Target, the minor tail protein: MASTNADRIAIAEFMAGRGNKITPHNGDPGTTGASRIGTLEGNTTWGAGSVAGTVATVVGSAVPFSIPANTTVSHYGMWNGSTFLRGYPMDNPITVGAAATSVDITPTVKYNAA

Starting nanobody, numbered sequentially along its chain: EVQLVESGGGLVQAGGSLRLSCAASGFTISSALMDWYRQAPGKQRVVVASIFLDDFTEYSNSVKGRFTISRDNAKNTVYLQMNSLKPEDTAVYYCAAFKRTGGPPKFETYWGQGTQVTVSS

Computed backbone of the complex, before any changes:
């Protein structure tokens, strides 16, 4: 039985709905949430899912972080409270220069079913 | 009141099998994402298996091919069939539910109390 777009969207929305806490990282979070930048965290608000082709996408609201000087944001983590769910690479890693700078992270969850 | 009650844990020799059950009350599991997590001593709690609304399933690489998540909507119960058990599968296993409460997607999370699985060599 072929998947419908409604089913693709529902699955992606449940994947996103496991948690909304976002953390910036200066390395791969692994399976434990490693490489957090300090104690920075913030919450996203997940939007409704949409489909392009066979890919359902759920985008969260941008989460701003004041990133310290001379720090690279390479990844972000997704959590439910203190439970780490998974890490994601940034599409475009950002290296903050000589002054602390606000960096937005816009988290995205995708589900691709054939 | 939402409750998740795990059962079926115990002591088993390596290579053996166990079937865990998660009986749900206070909501209908067919409308929720149901997960199994495990937490070994001194380790972070991690997801091992998930079953979604349309019976789409996901597994962690460490259990794929050995564990099977399933559900019986009439009994409002989720199962984890664990085959070819290894000592590294020793952990407390938790059932979790993610219930949608509105739109845009908003969810509530519920956890069971856990059931101990011990795999001896």
């Amino acid at each position: 039985m072929a998947s419908t777009n409604a089913d693709r969207i529902a699955i992606a929305e449940f994947m996103a709905g496991r948690g909304n806490k976002i953390t910036p990282h200066n390395g791969d979070p692994g399976t434990t949430g490693a490489s957090r930048i300090g104690t920075l965290e913030g919450n996203t608000t997940w939007g409704a899912g949409s489909v392009a082709g066979t890919v359902a996408t759920v985008v969260g609201s941008a989460v701003p972080f004041s990133i310290p000087a001379n720090t690279t944001v390479s990844h972000y983590g997704m959590w439910n409270g203190s439970t780490f769910l998974r890490g994601y690479p940034m599409d475009n890693p950002i290296t903050v220069g000589a002054a602390a700078t606000s960096v937005d992270i816009t988290p995205t969850v995708k589900y691709n079913a054939a | 009141e939402v409750q998740l009650v795990e059962s079926g844990g115990g002591l088993v020799q390596a290579g053996g099998s166990l079937r865990l059950s998660c009986a749900a009350s206070g909501f209908t599991i067919s409308s929720a994402l149901m997960d199994w997590y495990r937490q070994a001593p001194g380790k972070q709690r991690v997801v091992v298996a998930s079953i979604f609304l349309d019976d789409f399933t996901e597994y962690s690489n460490s259990v794929k091919g050995r564990f099977t998540i399933s559900r019986d909507n009439a009994k409002n119960t989720v199962y984890l069939q664990m085959n070819s058990l290894k000592p590294e599968d020793t952990a407390v296993y938790y059932c979790a539910a993610f219930k949608r409460t509105g739109g845009p997607p908003k969810f509530e999370t519920y956890w069971g109390q856990g059931t101990q699985v011990t795999v001896s060599s």

Every structure and outcome here is a computed prediction; nothing was measured.

## Trial 1: F56V and T109H

The binder's F56, in CDR2, lies against target I11, M15 and Y111, while its T109, in CDR3, hydrogen-bonds to target N80. With F56V and T109H the design ranks better and becomes the parent, the design on which further edits are made.

V56 keeps target I11 and Y111 but leaves M15. H109 keeps the N80 bond and adds one to the backbone of target G17, while binder E58 loses its salt bridge to target R18. The added hydrogen bond may help, but neither edit can be credited alone.

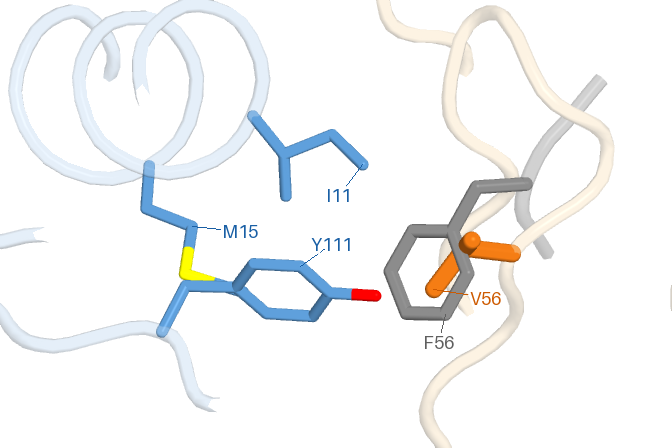
F56V beside target I11, M15 and Y111, with the old side chain gray, the new one orange and target residues blue. Throughout, dashed lines are the polar contacts of just the one model drawn; the discussion ignores those that don't recur across predictions.

## Trial 2: L33V

L33V shortens a CDR1 side chain that rests on the target's helical residues F14 and R18. Predicted affinity falls sharply, and the parent stays. The variant has no reliable placement, so its contacts cannot be read. Valine is still hydrophobic but may lack the necessary reach.

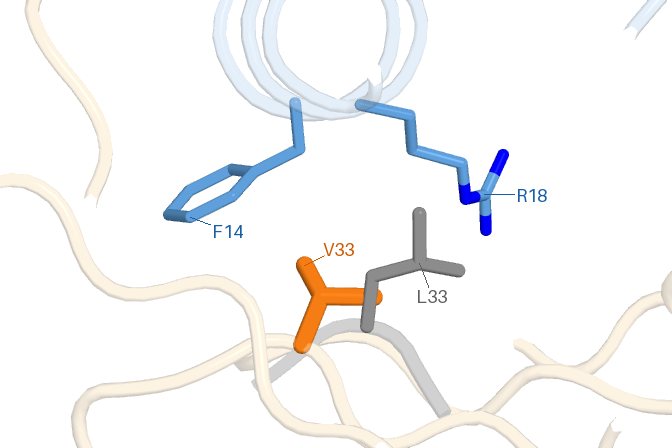
L33V with target F14 and R18.

## Trial 3: R100Y

In CDR3, R100Y replaces an arginine that forms a salt bridge with target E13. The variant ranks far worse and is dropped. Its binding geometry is uncertain, but a neutral ring cannot pair with glutamate's charge, which is a plausible cause.

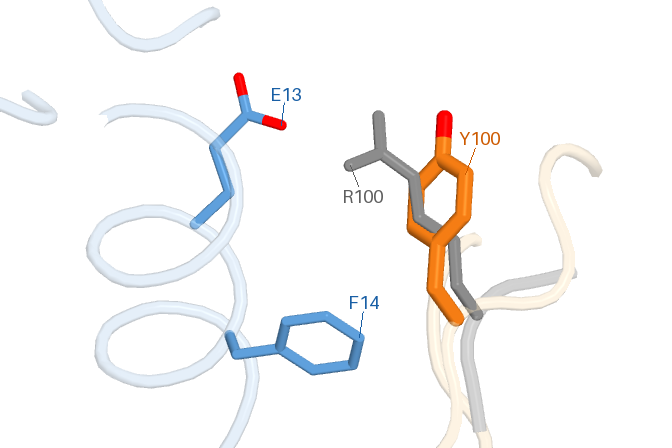
R100Y near target E13 and F14.

## Trial 4: E58T and P105N

The parent's E58, in CDR2, forms a salt bridge with target R86, and its P105, in CDR3, touches target G47. E58T with P105N is strongly disfavored by the calculation, and neither edit is kept. No dependable complex emerges. Losing the charge, loosening the loop by removing proline, or both could be responsible.

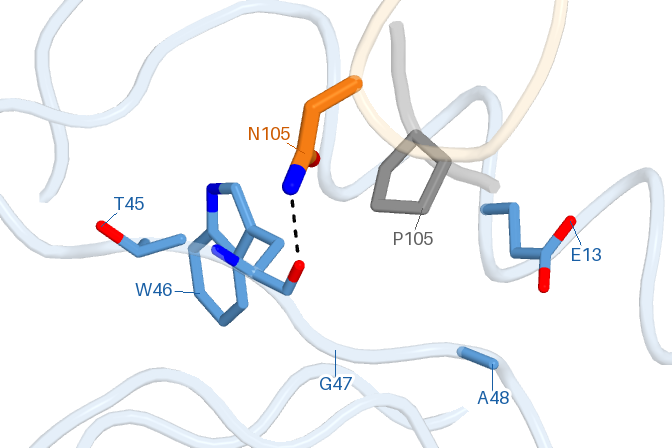
P105N beside target E13, W46 and G47.

## Trial 5: F107S

F107S removes a CDR3 ring that covers target E13, F14 and G17. Predicted binding is greatly reduced, so the parent stands. The binder finds no convincing position. Glycine leaves an open patch on a helix that a bulky side chain can cover, and serine is probably too small and polar for this.

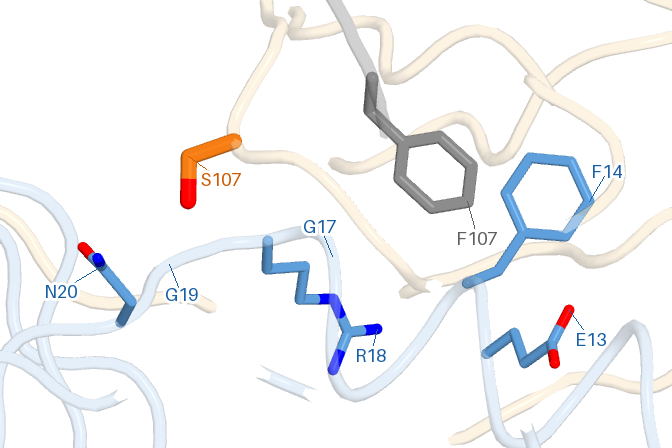
F107S laid onto the parent's pose, near target E13, F14, G17 and R18.

## Trial 6: R100G

R100G deletes the binder side chain that pairs with target E13. This variant is expected to be a much weaker binder and is set aside. The modelled complex is unreliable. Besides removing the charge, glycine may make CDR3 too flexible.

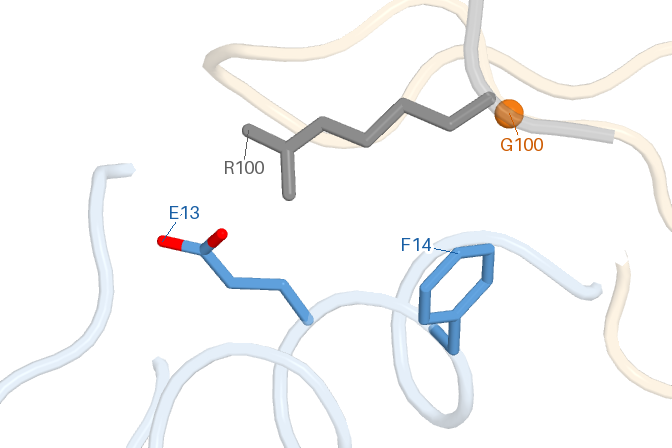
R100G with target E13 and F14.

## Trial 7: R100M

R100M puts a long, uncharged side chain in place of the binder's partner for target E13. Predicted affinity drops steeply, and arginine stays. No trustworthy contacts are available. Since tyrosine, glycine and methionine all fare poorly, arginine's charged end probably matters more than bulk in this parent.

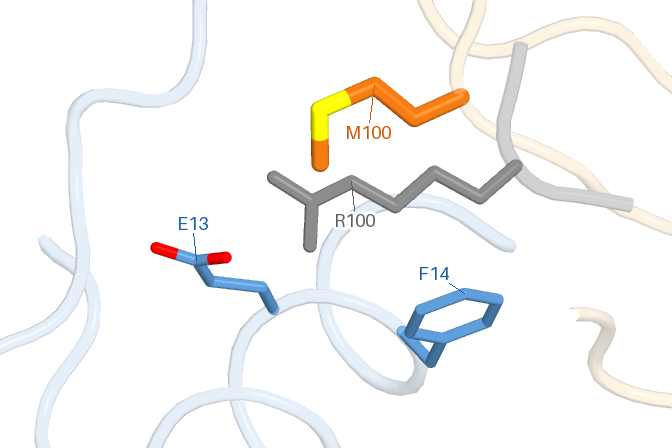
R100M beside target E13 and F14.

## Trial 8: A32I and V56M

A32I enlarges a CDR1 residue that only grazes target F14, and V56M lengthens the CDR2 residue against target I11 and Y111. The pair ranks far worse and is discarded.

I32 now presses against target F14, whereas M56 keeps Y111 but loses I11. The cost could come from that loss or from crowding near F14. Either way, a fuller contact at one position does not guarantee a better design.

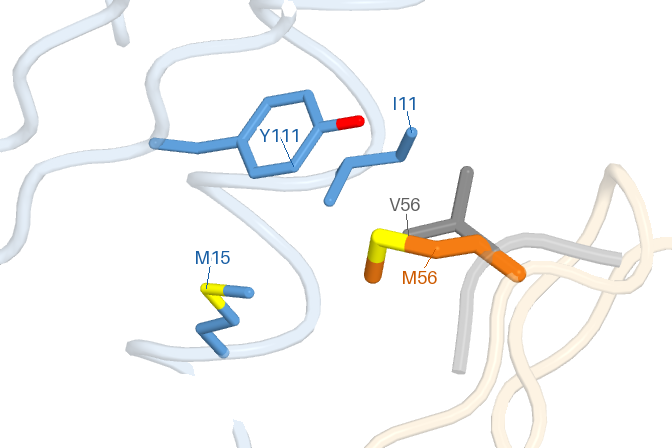
V56M with target I11, M15 and Y111.

## Trial 9: F52L

The CDR2 residue F52 sits on a hydrophobic patch formed by target I11, F14 and M15. F52L greatly reduces predicted binding and is not kept. Leucine still meets I11 and F14 but misses M15, and the binder's neighboring L53 loses target F14. The broad ring seems to span the patch and may help position the loop.

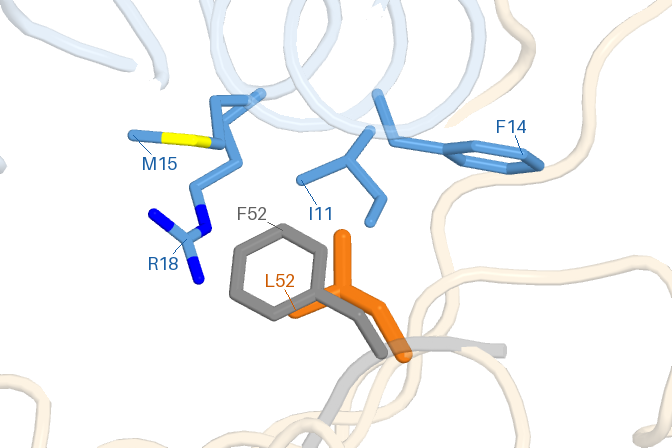
F52L among target I11, F14, M15 and R18.

## Trial 10: S50R and V56I

Within CDR2, S50R replaces a serine hydrogen-bonded to target R18, and V56I enlarges the valine touching target I11 and Y111. The calculation strongly disfavors the combination, leaving the parent in place. The binder's placement is unresolved. A large positive side chain beside target R18 could both crowd and repel it, though V56I may also contribute.

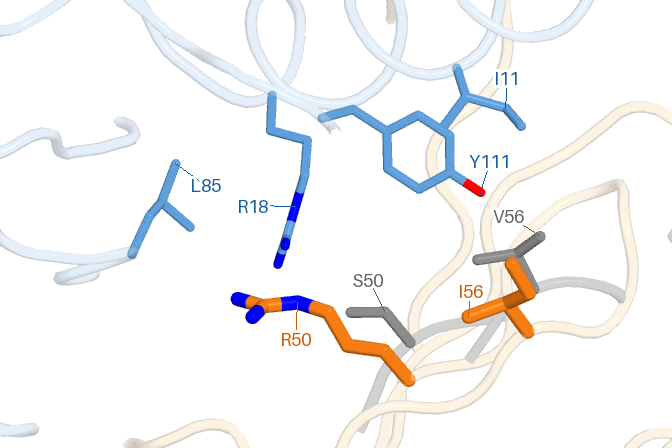
S50R and V56I with target I11, R18, L85 and Y111.

## Trial 11: F52W and R100Y

F52W enlarges the binder's ring on target I11, F14 and M15, while R100Y removes its salt bridge to target E13. The variant ranks far worse and is dropped. It yields no credible complex. Because R100Y alone is already very costly, this trial says little about tryptophan at position 52.

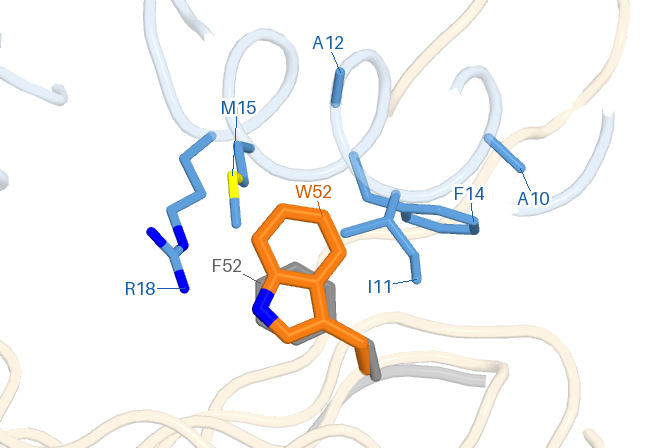
F52W laid onto the parent's pose, near target I11, F14, M15 and R18.

## Trial 12: L33Y

L33Y introduces an aromatic ring where the binder's leucine meets target F14 and R18. A much weaker binder is expected, and leucine is retained. The bound arrangement is uncertain. With smaller valine and larger tyrosine both disfavored, this position appears to need a close fit in size and shape.

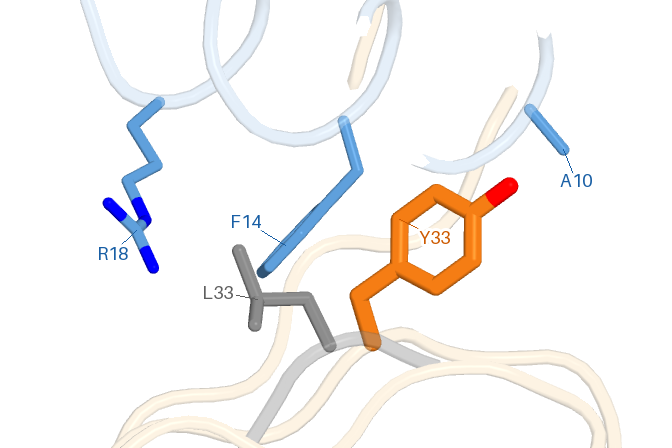
L33Y beside target A10, F14 and R18.

## Trial 13: F52I

F52I puts a branched aliphatic side chain in place of the CDR2 ring on target I11, F14 and M15. The design ranks worse, though by less than with F52L, and the parent stays. I52 reaches I11 and F14 but not M15, and binder V56 loses target I11. Both aliphatic replacements give up M15, supporting the idea that phenylalanine's reach matters.

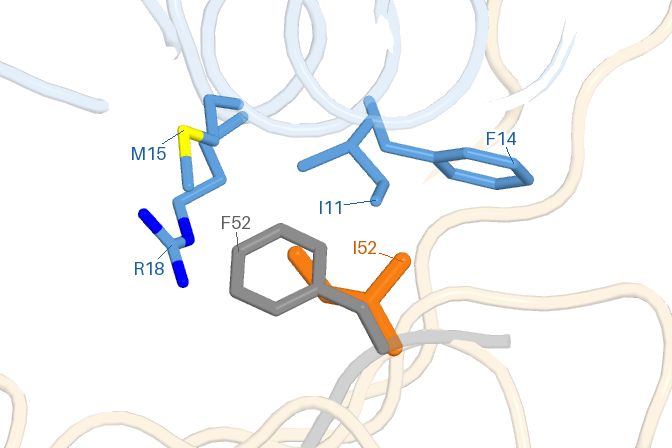
F52I with target I11, F14, M15 and R18.

## Trial 14: F107L

F107L trims the CDR3 side chain lying over target E13, F14 and G17. Predicted affinity rises, and this variant becomes the parent.

L107 keeps F14 and G17 while releasing E13. Elsewhere, binder E58 regains its salt bridge to target R18, and binder R100 now leans on target F14. Unlike serine, leucine preserves a hydrophobic cover, and its smaller size may let nearby residues settle more favorably.

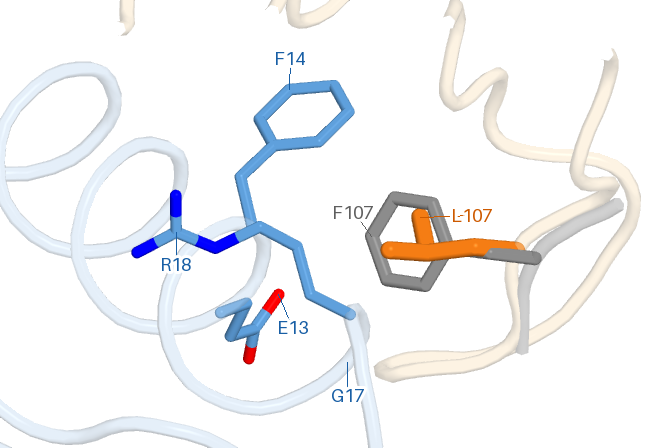
F107L beside target E13, F14, G17 and R18.

## Trial 15: L33I and D54Y

L33I shifts the branching of the CDR1 residue on target F14 and R18. D54Y replaces a CDR2 aspartate that touches target A2 and lies near the similarly charged target D7. Predicted binding is sharply reduced, and both edits are dropped.

The complex cannot be modelled with confidence. The earlier sensitivity of position 33 makes L33I a suspect, but the bulky tyrosine could also be at fault.

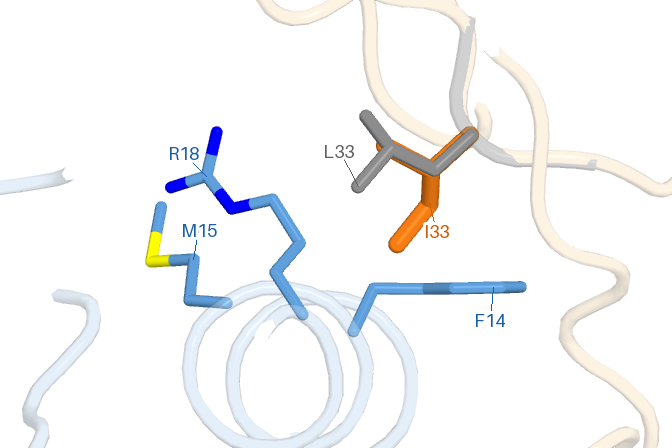
L33I laid onto the parent's pose, with target F14, M15 and R18.

## Trial 16: D54E and L107F

D54E lengthens the binder's acidic residue near target A2 and D7, and L107F restores the ring where leucine covers target F14 and G17. Predicted binding is essentially unchanged, so the parent keeps D54 and L107.

E54 touches target A2 and D7 and hydrogen-bonds to the backbone of target S3, but its charge remains close to D7. F107 recovers target E13, while binder R100 loses target F14 and binder P105 loses target W46. Since leucine was favored at 107, D54E may be offsetting the reversal, though it is not tested alone.

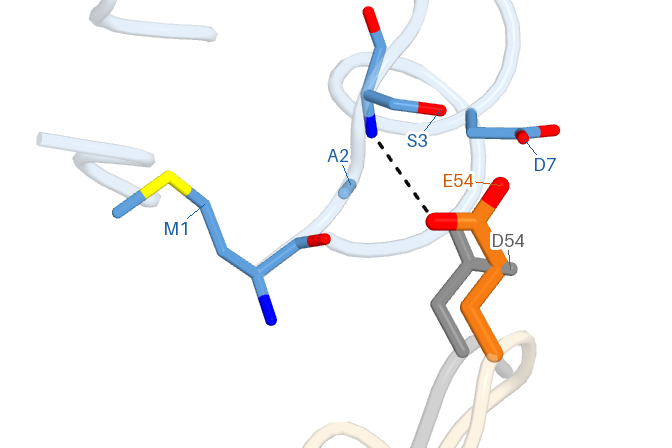
D54E near target M1, A2, S3 and D7.

## Trial 17: F98L

F98L changes a CDR3 residue that rests against target R18. The variant ranks about the same and is not carried forward.

L98 touches target F14, G17 and R18, and binder V56 gains target A2. In the framework, however, Y37 loses target L85, and R45 loses both its contact with target T83 and its backbone hydrogen bond to target F84. Gains on the helix may be cancelled by losses along the strand.

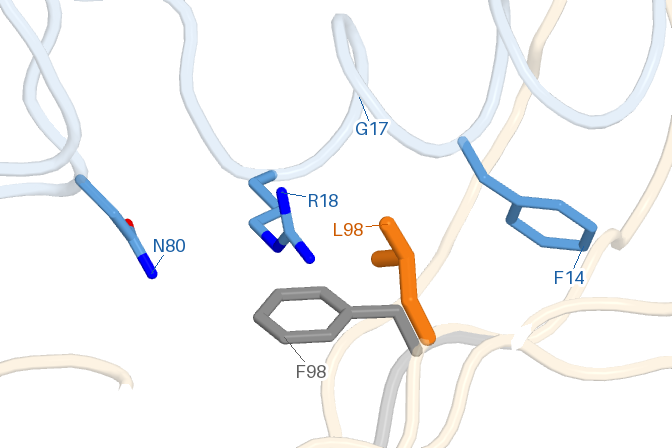
F98L with target F14, G17, R18 and N80.

## Trial 18: L53T and L107E

L53T alters a CDR2 leucine contacting target D7, A10, I11 and F14, and L107E puts a charge on the CDR3 position over target F14 and G17. The pair is heavily disfavored by the calculation and discarded. No reliable binding mode is found. Both edits remove hydrophobic surface, and glutamate may be repelled by target E13, but their effects cannot be separated.

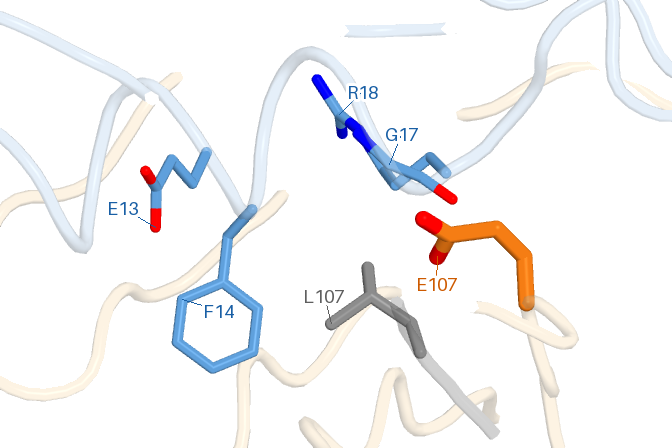
L107E laid onto the parent's pose, near target E13, F14, G17 and R18.

## Trial 19: P105L

P105L replaces the CDR3 proline that, in this parent, touches target E13, W46 and G47. Predicted binding is improved, and the edit is kept.

L105 meets the same residues, while binder H109 loses its hydrogen bond to the backbone of target G17. These contacts do not explain the gain. Leucine may fill the space more snugly or free the loop from proline's constraint.

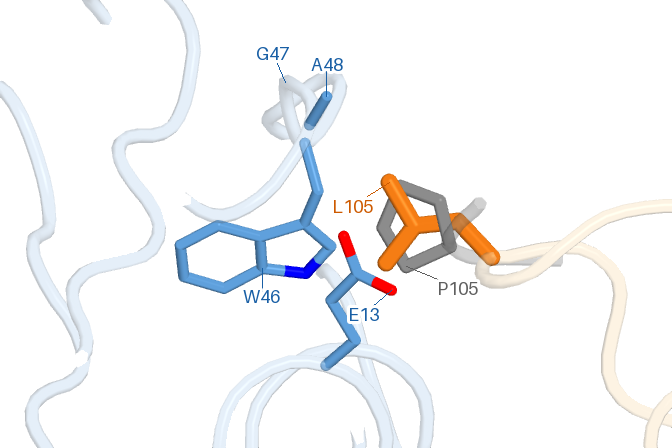
P105L beside target E13, W46, G47 and A48.

## The resulting design

The best design carries F56V, T109H, F107L and P105L. It ranks far better than the start, and its interface is predicted with confidence.

Final sequence: EVQLVESGGGLVQAGGSLRLSCAASGFTISSALMDWYRQAPGKQRVVVASIFLDDVTEYSNSVKGRFTISRDNAKNTVYLQMNSLKPEDTAVYYCAAFKRTGGPLKLEHYWGQGTQVTVSS

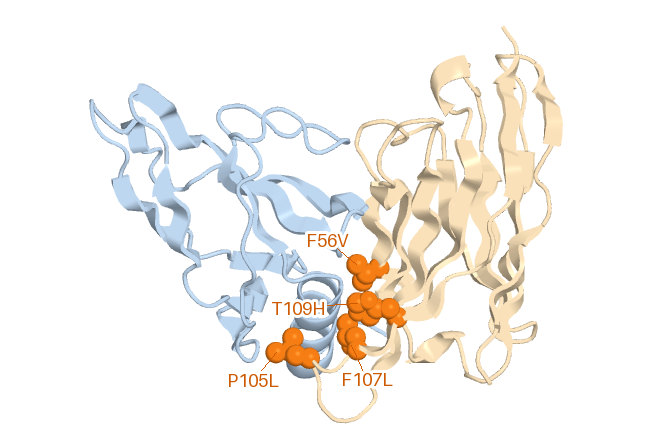
The whole final complex, with the target pale blue, the binder pale orange and side chains that differ from the start as orange spheres.

## What this target wants from a binder

The predictions favor closely fitted hydrophobic side chains along the target helix bearing I11, F14, M15 and G17. On the binder, that means leucine at 33, phenylalanine at 52 and leucine at 107, where phenylalanine also serves but ranks lower. Leucine is favored over proline at 105, beside target W46 and G47, while 98 accepts phenylalanine or leucine. Binder L53, V56 and H109 also contact the target, but these positions were edited only in pairs, so their preferences are less certain.

Polar contacts surround this core. Target R18 is met by binder D35, S50 and E58, with E58 also pairing with target R86. Arginine is favored at binder position 100, although in the final model it lies against target F14 without the E13 salt bridge, so charge may be only part of its role. Framework residues Y37 and R45 to V47 line the target strand from T83 to L85, a contact that no edit tests directly.

The predictions argue against valine or tyrosine at binder position 33, aliphatic replacements at 52, neutral residues at 100 and serine at 107. On the weaker evidence of paired edits, they also favor keeping positive charge away from target R18 and negative charge out of binder position 107.